Substitutions in an antibody Fv against the RimM PRC barrel domain

The target is the PRC barrel domain of ribosome maturation factor RimM from Chromobacterium violaceum.

Target sequence: DGEYYWADLIGLSVVNQQGETLGKVDSLLETGANDVLVVKGGDGQQRLIPFVDQYVLEVVPAEGRILVDWGLDY

Starting Fv, with heavy chain (HC) and light chain (LC) each numbered sequentially: VH: QVQLVQSGAEVKKPGASVKVSCKGSGYTFTKRRLHWVRQAPGQRLEWIGEINPYNGKTYYNQKFKGRVTLTVDISASTAYMELSSLRSEDTAVYYCARLNFPPPGGIAFDVWGQGTLVTVSS VL: DVVMTQSPLSLPVTPGEPASISCRSSQSVEHTPGFNLLNWYLQKPGQSPQLLIYGASNRASGVPDRFSGSGSGTDFTLKISRVEAEDVGVYYCMQVLQAPFTFGQGTKVEIK

Predicted starting complex, target first:
């Protein structure tokens, strides 16, 4: 079921399995090889998270969030 | 310290194959993609392709598709590049490089192997 | 493929003087405003490339502040405010916006 429009991902809150908020999706970067979520945190940091099922565990637009396997300092 | 250590120089005849290894240490091998880049004498750097060690998935520069195979041995923390049907123009130094995402907003090869000279001569 | 074009290709410099290297891409490498997927590498004689600048303007860890990057879209510049002997080598720009990732021809910086 992983069908999403890119625009539907913008603004979603990105949280990890520990409940930590990494930021919100600012954009998607398509490199041709793999897509990358550009996530802007409240700390002013941009985090780049590869948009693959290794790291992106669940996309829940109705709850305004994406669940990832990614650390705050990663 | 993060290191990528490559196998030694190779001399091959046209039509043969070569397999270059790249052993990573100082980081979790499956958490960063590895890329391969080559540099023929007097030429610019040329991207060959990438591999994700976590799942073995690859993406190749179309120029090399059909002749290059990238693989990993996770238990040995080692990536391999095999190039077949070698020609004299494949003479180059071959590098492995780790892709990283340095903040803010970076995508870059932050660590390179020392390079492996492959010479193809008749 | 995105074609990266550097100028000059050869840059003899006097120690202590500034140096400037231009990189132009055949299409924009800016993903969103201010986010340019453009890196600079230095390959010193006999060594593998090393990262200098990422995201057009961010210095990699350990890179001296005499190196600076600027530009956006299709036009980028690497500047060395005062060239030192250890700065000799070939400088490459590289785009990482879309595969195949591509490099410029290189600019050989050497002491005259």
């Amino acid at each position: 079921d992983g069908e999403y429009y890119w625009a539907d991902l913008i603004g979603l809150s990105v949280v990890n399995q520990q409940g930590e908020t990494l930021g919100k999706v600012d954009s998607l970067l398509e490199t041709g090889a793999n897509d990358v979520l550009v996530v802007k945190g409240g700390d002013g940091q941009q985090r780049l998270i590869p948009f693959v099922d290794q790291y992106v565990l669940e996309v829940v637009p109705a709850e305004g969030r994406i669940l990832v396997d990614w650390g705050l300092d990663y | 310290q993060v290191q990528l250590v490559q196998s030694g120089a190779e001399v091959k005849k046209p039509g043969a194959s070569v397999k270059v290894s790249c052993k990573g240490s100082g980081y979790t091998f499956t958490k960063r993609r590895l890329h391969w880049v080559r540099q023929a004498p007097g030429q610019r750097l040329e991207w060959i392709g990438e591999i994700n060690p976590y799942n073995g998935k690859t993406y190749y520069n179309q120029k090399f598709k059909g002749r290059v195979t990238l693989t990993v041995d996770i238990s040995a923390s080692t990536a391999y590049m095999e190039l077949s049907s070698l020609r004299s123009e494949d003479t180059a130094v071959y590098y492995c490089a780790r892709l990283n995402f340095p903040p803010p907003g970076g995508i870059a090869f932050d660590v390179w192997g020392q390079g492996t000279l492959v010479t193809v001569s008749s | 493929d995105v074609v990266m074009t550097q100028s000059p290709l050869s840059l003899p410099v006097t120690p202590g003087e500034p140096a400037s290297i231009s990189c132009r891409s055949s299409q924009s490498v800016e993903h969103t405003p201010g986010f340019n997927l453009l890196n600079w590498y230095l390959q010193k004689p006999g060594q593998s490339p090393q990262l200098l600048i990422y995201g057009a303007s961010n210095r990699a860890s350990g890179v001296p502040d005499r190196f600076s990057g600027s530009g956006s879209g299709t036009d980028f510049t690497l500047k060395i405010s005062r060239v030192e002997a250890e700065d000799v080598g070939v400088y490459y720009c590289m785009q990482v916006l879309q595969a195949p990732f591509t490099f410029g021809q290189g600019t050989k910086v050497e002491i005259k």

None of these antibodies has been made or assayed, so every structure and binding effect described is a prediction.

The first variant changes HC asparagine 52 to arginine in CDR-H2, and predicted affinity is lower. In the parent sequence, meaning the best design so far, Asn52 hydrogen-bonds to target Gln54. The variant cannot be placed reliably on the target, so its contacts are unknown, but arginine is plausibly too long to take over from the short amide.

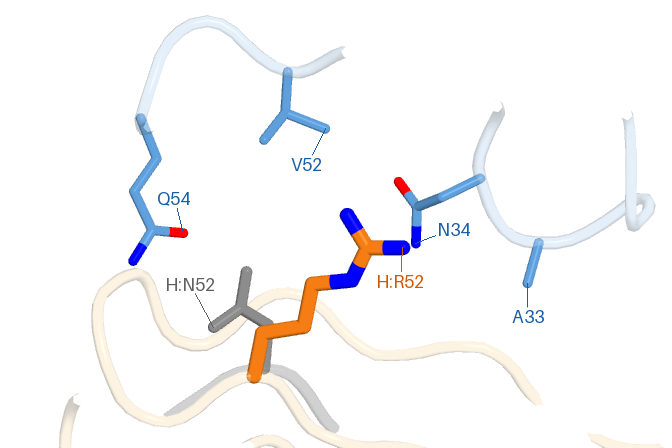
HC asparagine 52 (gray) to arginine (orange), overlaid on the parent pose, with target Ala33, Asn34, Val52 and Gln54 in blue. Throughout, dashed lines are the polar contacts of just the one model drawn; a bond that most other predictions lack is treated as absent in the text.

Changing HC glycine 106 to valine in CDR-H3 is computed to be unfavorable. Gly106 only grazes target Leu48, and no dependable binding geometry emerges with valine. Glycine fits tight spaces and allows backbone angles that branched residues resist, and either property may matter here.

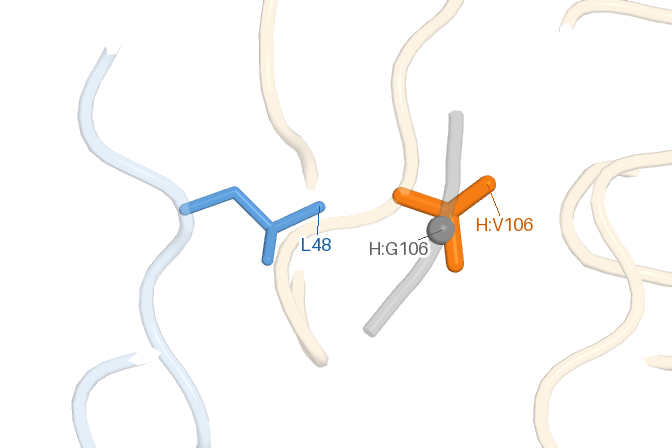
HC glycine 106 to valine, beside target Leu48.

For HC tyrosine 54 to arginine in CDR-H2, the predicted effect is negative. The tyrosine ring lies against target Gln54, while the variant's placement is uncertain. A flexible, charged chain is probably a poor replacement for that flat surface.

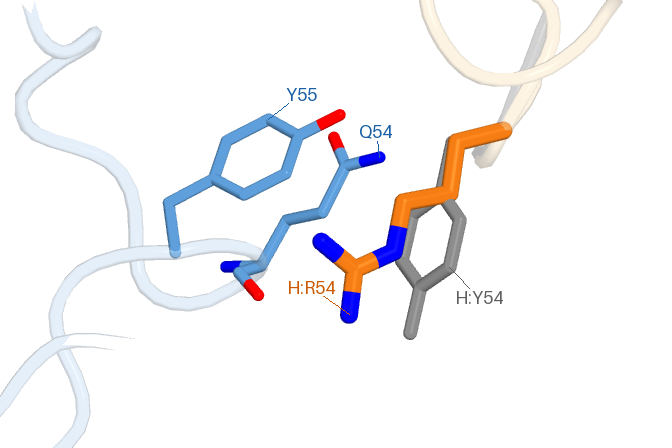
HC tyrosine 54 to arginine, overlaid on the parent pose, with target Gln54 and Tyr55.

In CDR-L1, substituting LC histidine 31 to tyrosine lowers predicted affinity. His31 hydrogen-bonds to target Ser27 and the backbone of Leu28, and rests against Ser27 and Leu29. The variant has no well-defined bound position. Tyrosine can also form hydrogen bonds, but its hydroxyl lies farther out than the histidine nitrogens and may overshoot these partners.

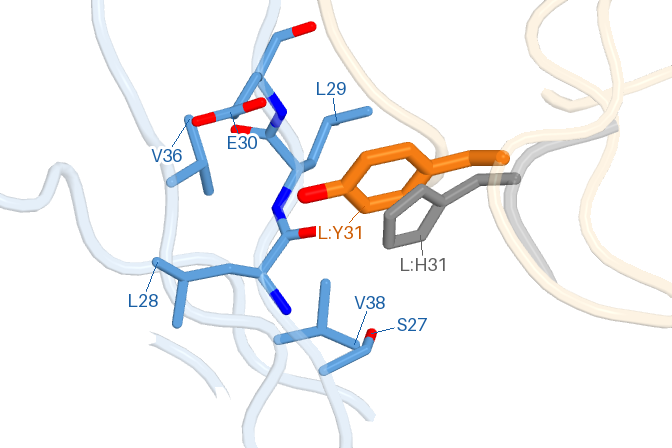
LC histidine 31 to tyrosine, overlaid on the parent pose, with target Ser27, Leu28 and Leu29.

At the same position, LC histidine 31 to tryptophan is also computed to be unfavorable, and the bound structure is again uncertain. Tryptophan keeps a ring NH but on a much larger frame. Together, the two variants suggest that this target strand suits a compact polar ring.

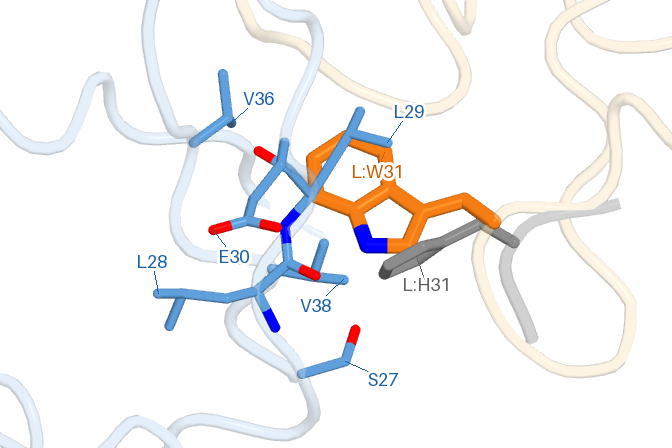
LC histidine 31 to tryptophan, overlaid on the parent pose, with target Ser27, Leu28 and Leu29.

Changing LC leucine 97 to asparagine in CDR-L3 leaves predicted affinity about the same. Leucine brushes target Leu29, Glu30 and Thr31, and asparagine keeps faint contact with Leu29 and Thr31, so the position seems peripheral. Elsewhere HC Arg32 gains a hydrogen bond to target Tyr74, without net benefit. The parent sequence keeps leucine.

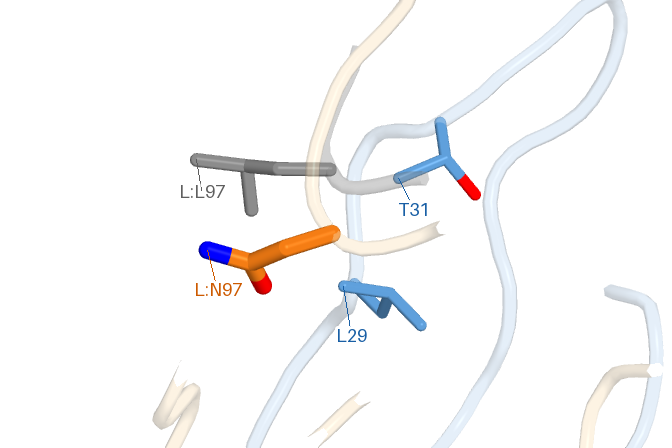
LC leucine 97 to asparagine, near target Leu29 and Thr31.

The predicted effect of LC alanine 99 to glutamine, also in CDR-L3, is negative. Ala99 forms a backbone-to-backbone hydrogen bond with target Thr31, and the variant gives no trustworthy structure for comparison. Glutamine has the same backbone groups, so its larger side chain may prevent the close approach that this bond needs.

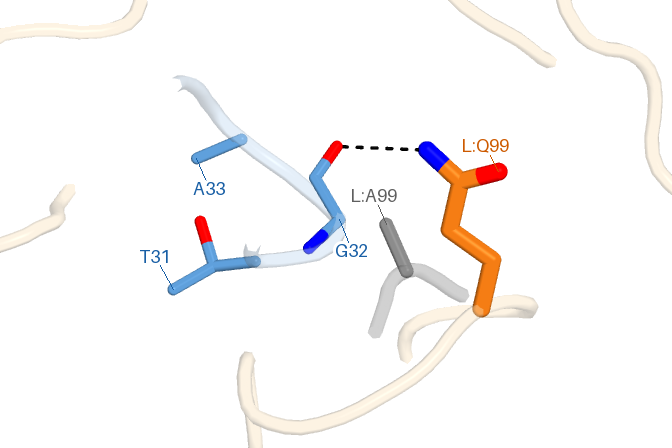
LC alanine 99 to glutamine, with target Thr31, Gly32 and Ala33.

With HC asparagine 100 to isoleucine in CDR-H3, predicted affinity is higher. Asn100 has no consistent contact with the target, whereas isoleucine settles against target Tyr74, whose ring likely suits a nonpolar neighbor. The backbone of HC Pro104 also gains a hydrogen bond to that of target Gln46, and HC Ile107 meets target Thr31, so some of the benefit may come from how the loop sits. Ile100 enters the parent sequence.

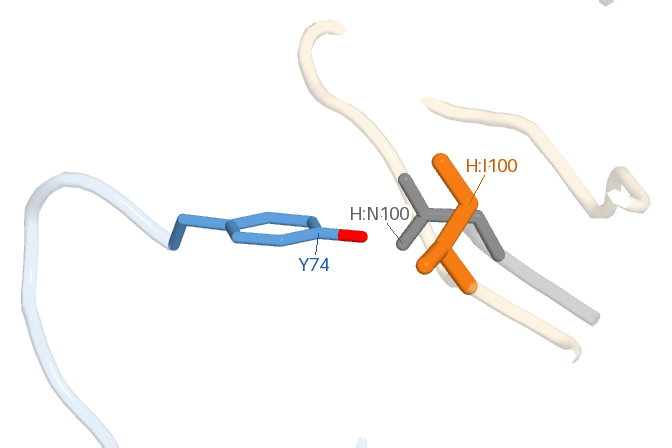
HC asparagine 100 to isoleucine, beside target Tyr74.

Substituting LC phenylalanine 35 to leucine in CDR-L1 is computed to be strongly favorable. Phenylalanine contacts target Val38, Gln46 and Leu48, while leucine keeps only the aliphatic Val38 and Leu48. The contact between HC Ile107 and target Thr31 is lost too. These losses do not explain so large a gain, though leucine may fit the hydrophobic patch more comfortably than a rigid ring. Leu35 is carried forward.

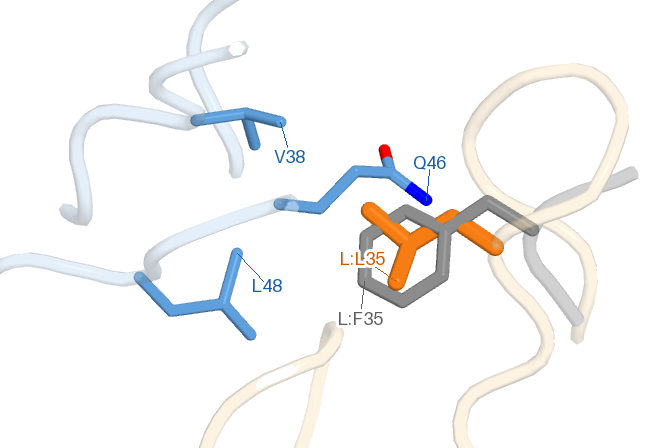
LC phenylalanine 35 to leucine, with target Val38, Gln46 and Leu48.

Predicted affinity is lower for HC tyrosine 59 to isoleucine in CDR-H2. Tyrosine covers target Gly32 and Ala33, but isoleucine reaches only Ala33. Such small residues leave the loop's backbone exposed, and a broad ring probably covers it better than a branched chain.

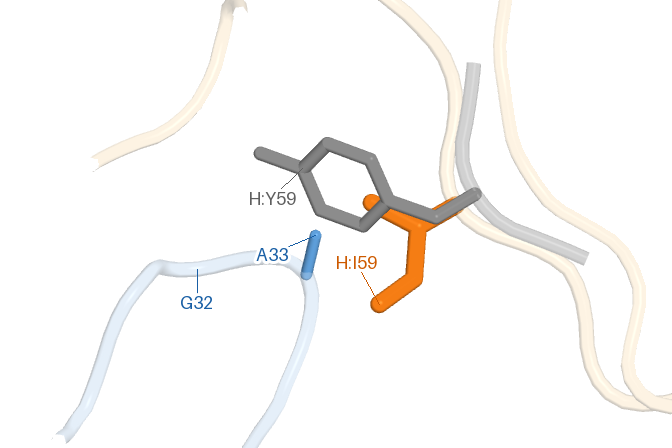
HC tyrosine 59 to isoleucine, with target Gly32 and Ala33.

In CDR-H1, HC arginine 33 to phenylalanine has a positive predicted effect. In the current parent sequence, arginine only skims target Ala33, Asn34, Pro50 and Val52. Phenylalanine sits against Pro50 and Val52, nonpolar residues that presumably suit a ring better than a charge. HC Lys31 also gains a salt bridge with target Asp69, which may contribute. Phe33 joins the parent sequence.

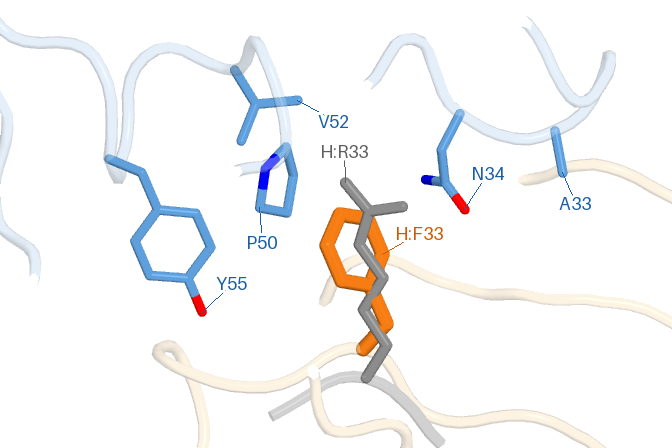
HC arginine 33 to phenylalanine, with target Ala33, Asn34, Pro50, Val52 and Tyr55.

Changing HC tyrosine 59 to phenylalanine is computed to be roughly neutral. Both rings cover target Gly32 and Ala33. Read alongside the isoleucine variant, this suggests that the ring matters and the hydroxyl is dispensable. Tyrosine stays.

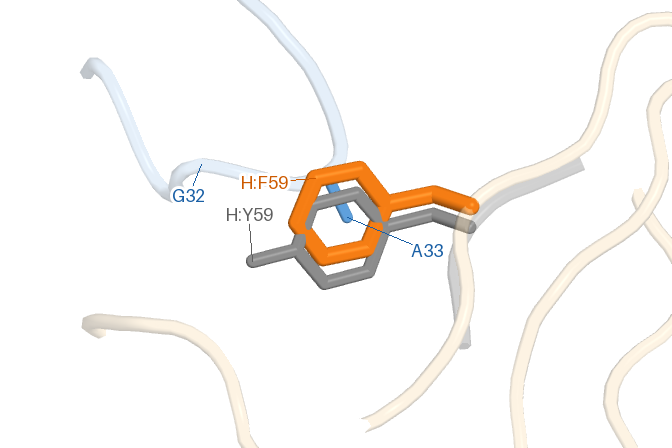
HC tyrosine 59 to phenylalanine, with target Gly32 and Ala33.

For HC arginine 32 to histidine in CDR-H1, predicted affinity is essentially unchanged. Arginine lies against target Tyr74 and hydrogen-bonds to it, while histidine makes only glancing contact with Tyr55 and Tyr74. A new contact between HC Glu50 and target Ala33 might compensate, or the arginine may simply contribute little. The substitution is not kept.

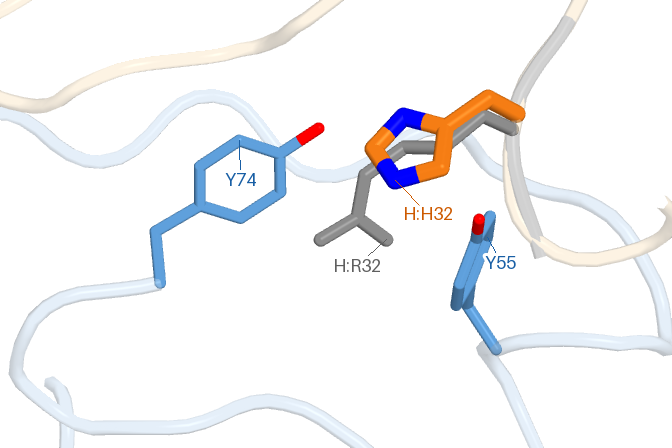
HC arginine 32 to histidine, near target Tyr55 and Tyr74.

The predicted effect of HC arginine 32 to isoleucine is likewise neutral, and arginine remains. Isoleucine scarcely reaches target Tyr55 and Tyr74. HC Lys31 gains a hydrogen bond to the backbone of target Gln54, while the HC Thr30 backbone loses its bond to that residue and LC Phe101 loses contact with target Ala33. Since two dissimilar replacements are tolerated, the bond to Tyr74 seems less important than it looks.

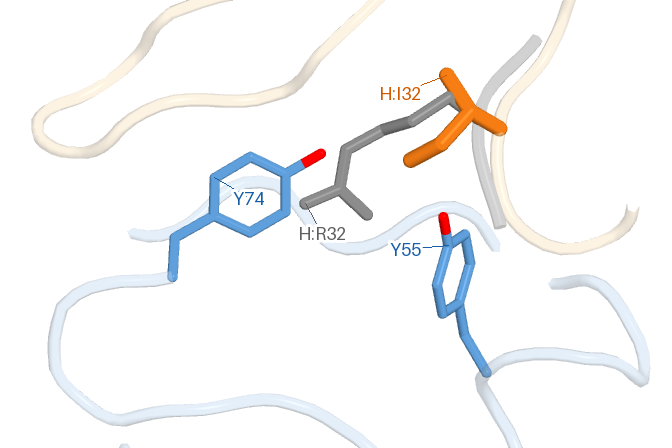
HC arginine 32 to isoleucine, near target Tyr55 and Tyr74.

With HC leucine 99 to glutamine in CDR-H3, predicted affinity is far lower. Leucine has only marginal contact with target Asn34, and glutamine has no persistent target contact. Farther away, HC Phe33 gains contact with target Asn34, but HC Pro103 leaves target Asp73, LC Phe101 leaves target Ala33, and LC His31 loses its bond to the target Leu28 backbone. Losses across both chains suggest that Leu99 supports the loops from within, a role a polar amide may fill poorly. Leucine is retained.

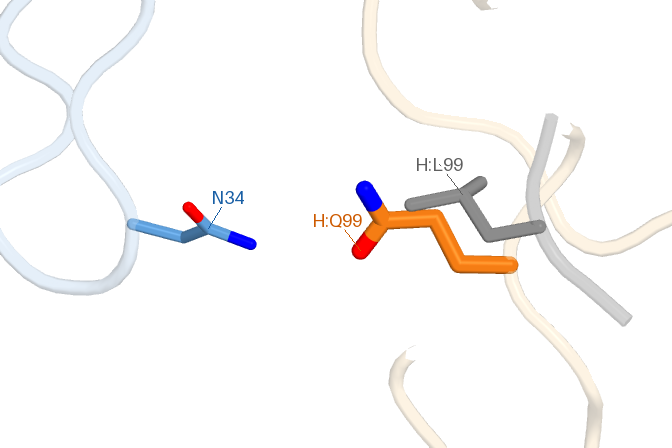
HC leucine 99 to glutamine, near target Asn34.

Substituting LC glutamine 98 to lysine in CDR-L3 makes no appreciable difference to predicted affinity. Either residue just grazes target Thr31, and the added charge appears to find no partner. The parent sequence is unchanged.

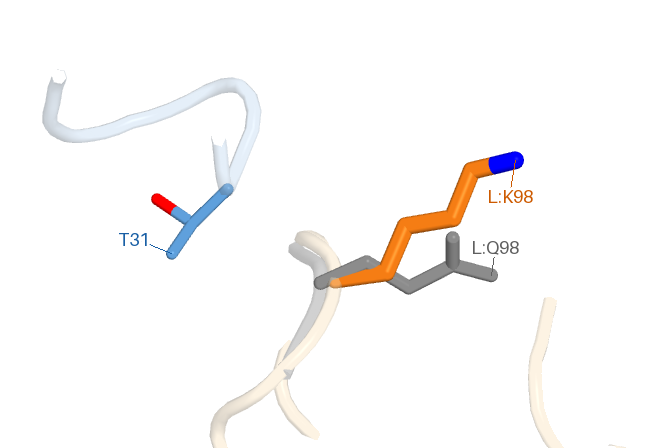
LC glutamine 98 to lysine, beside target Thr31.

The best design overall combines HC asparagine 100 to isoleucine, LC phenylalanine 35 to leucine and HC arginine 33 to phenylalanine. Its predicted affinity is far higher than that of the starting Fv, and its interface is modelled with confidence.

Final sequence: VH: QVQLVQSGAEVKKPGASVKVSCKGSGYTFTKRFLHWVRQAPGQRLEWIGEINPYNGKTYYNQKFKGRVTLTVDISASTAYMELSSLRSEDTAVYYCARLIFPPPGGIAFDVWGQGTLVTVSS VL: DVVMTQSPLSLPVTPGEPASISCRSSQSVEHTPGLNLLNWYLQKPGQSPQLLIYGASNRASGVPDRFSGSGSGTDFTLKISRVEAEDVGVYYCMQVLQAPFTFGQGTKVEIK

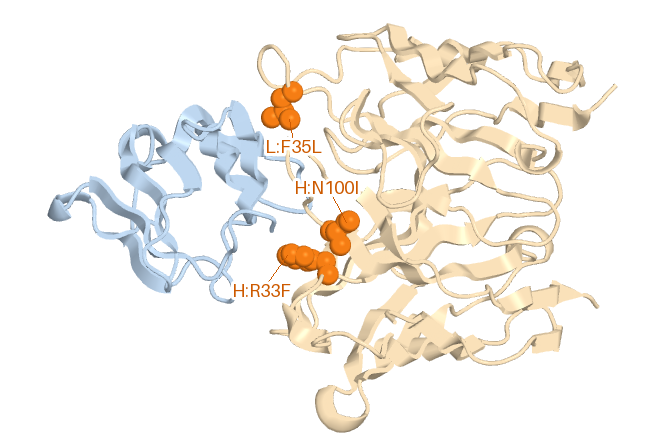
The whole final complex, with the target in pale blue, the Fv in pale orange and the side chains that differ from the start as orange spheres.

Against this target, the predictions favor well-fitted nonpolar side chains on the hydrophobic surfaces: leucine rather than phenylalanine at LC 35 for target Val38 and Leu48, and phenylalanine at HC 33 for target Pro50 and Val52. They also favor isoleucine at HC 100, although its contact with target Tyr74 is not prominent in the final model. There HC Phe101, which no variant alters, spans target Leu48, Pro50, Trp70 and Tyr74.

Around that core, the predictions favor aromatic rings at HC 59 over target Gly32 and Ala33 and at HC 54 against target Gln54. Compact hydrogen-bonding residues are preferred at HC Asn52, for target Gln54, and at LC His31, for target Ser27 and Leu28. HC 32, LC 97 and LC 98 tolerate the substitutions tried but gain nothing from them.

The changes to avoid, on these predictions, are larger rings at LC 31, arginine at HC 52 or HC 54, isoleucine at HC 59, added bulk at HC Gly106 or LC Ala99, and above all polar glutamine in place of HC Leu99, a residue that appears to matter greatly while hardly meeting the target.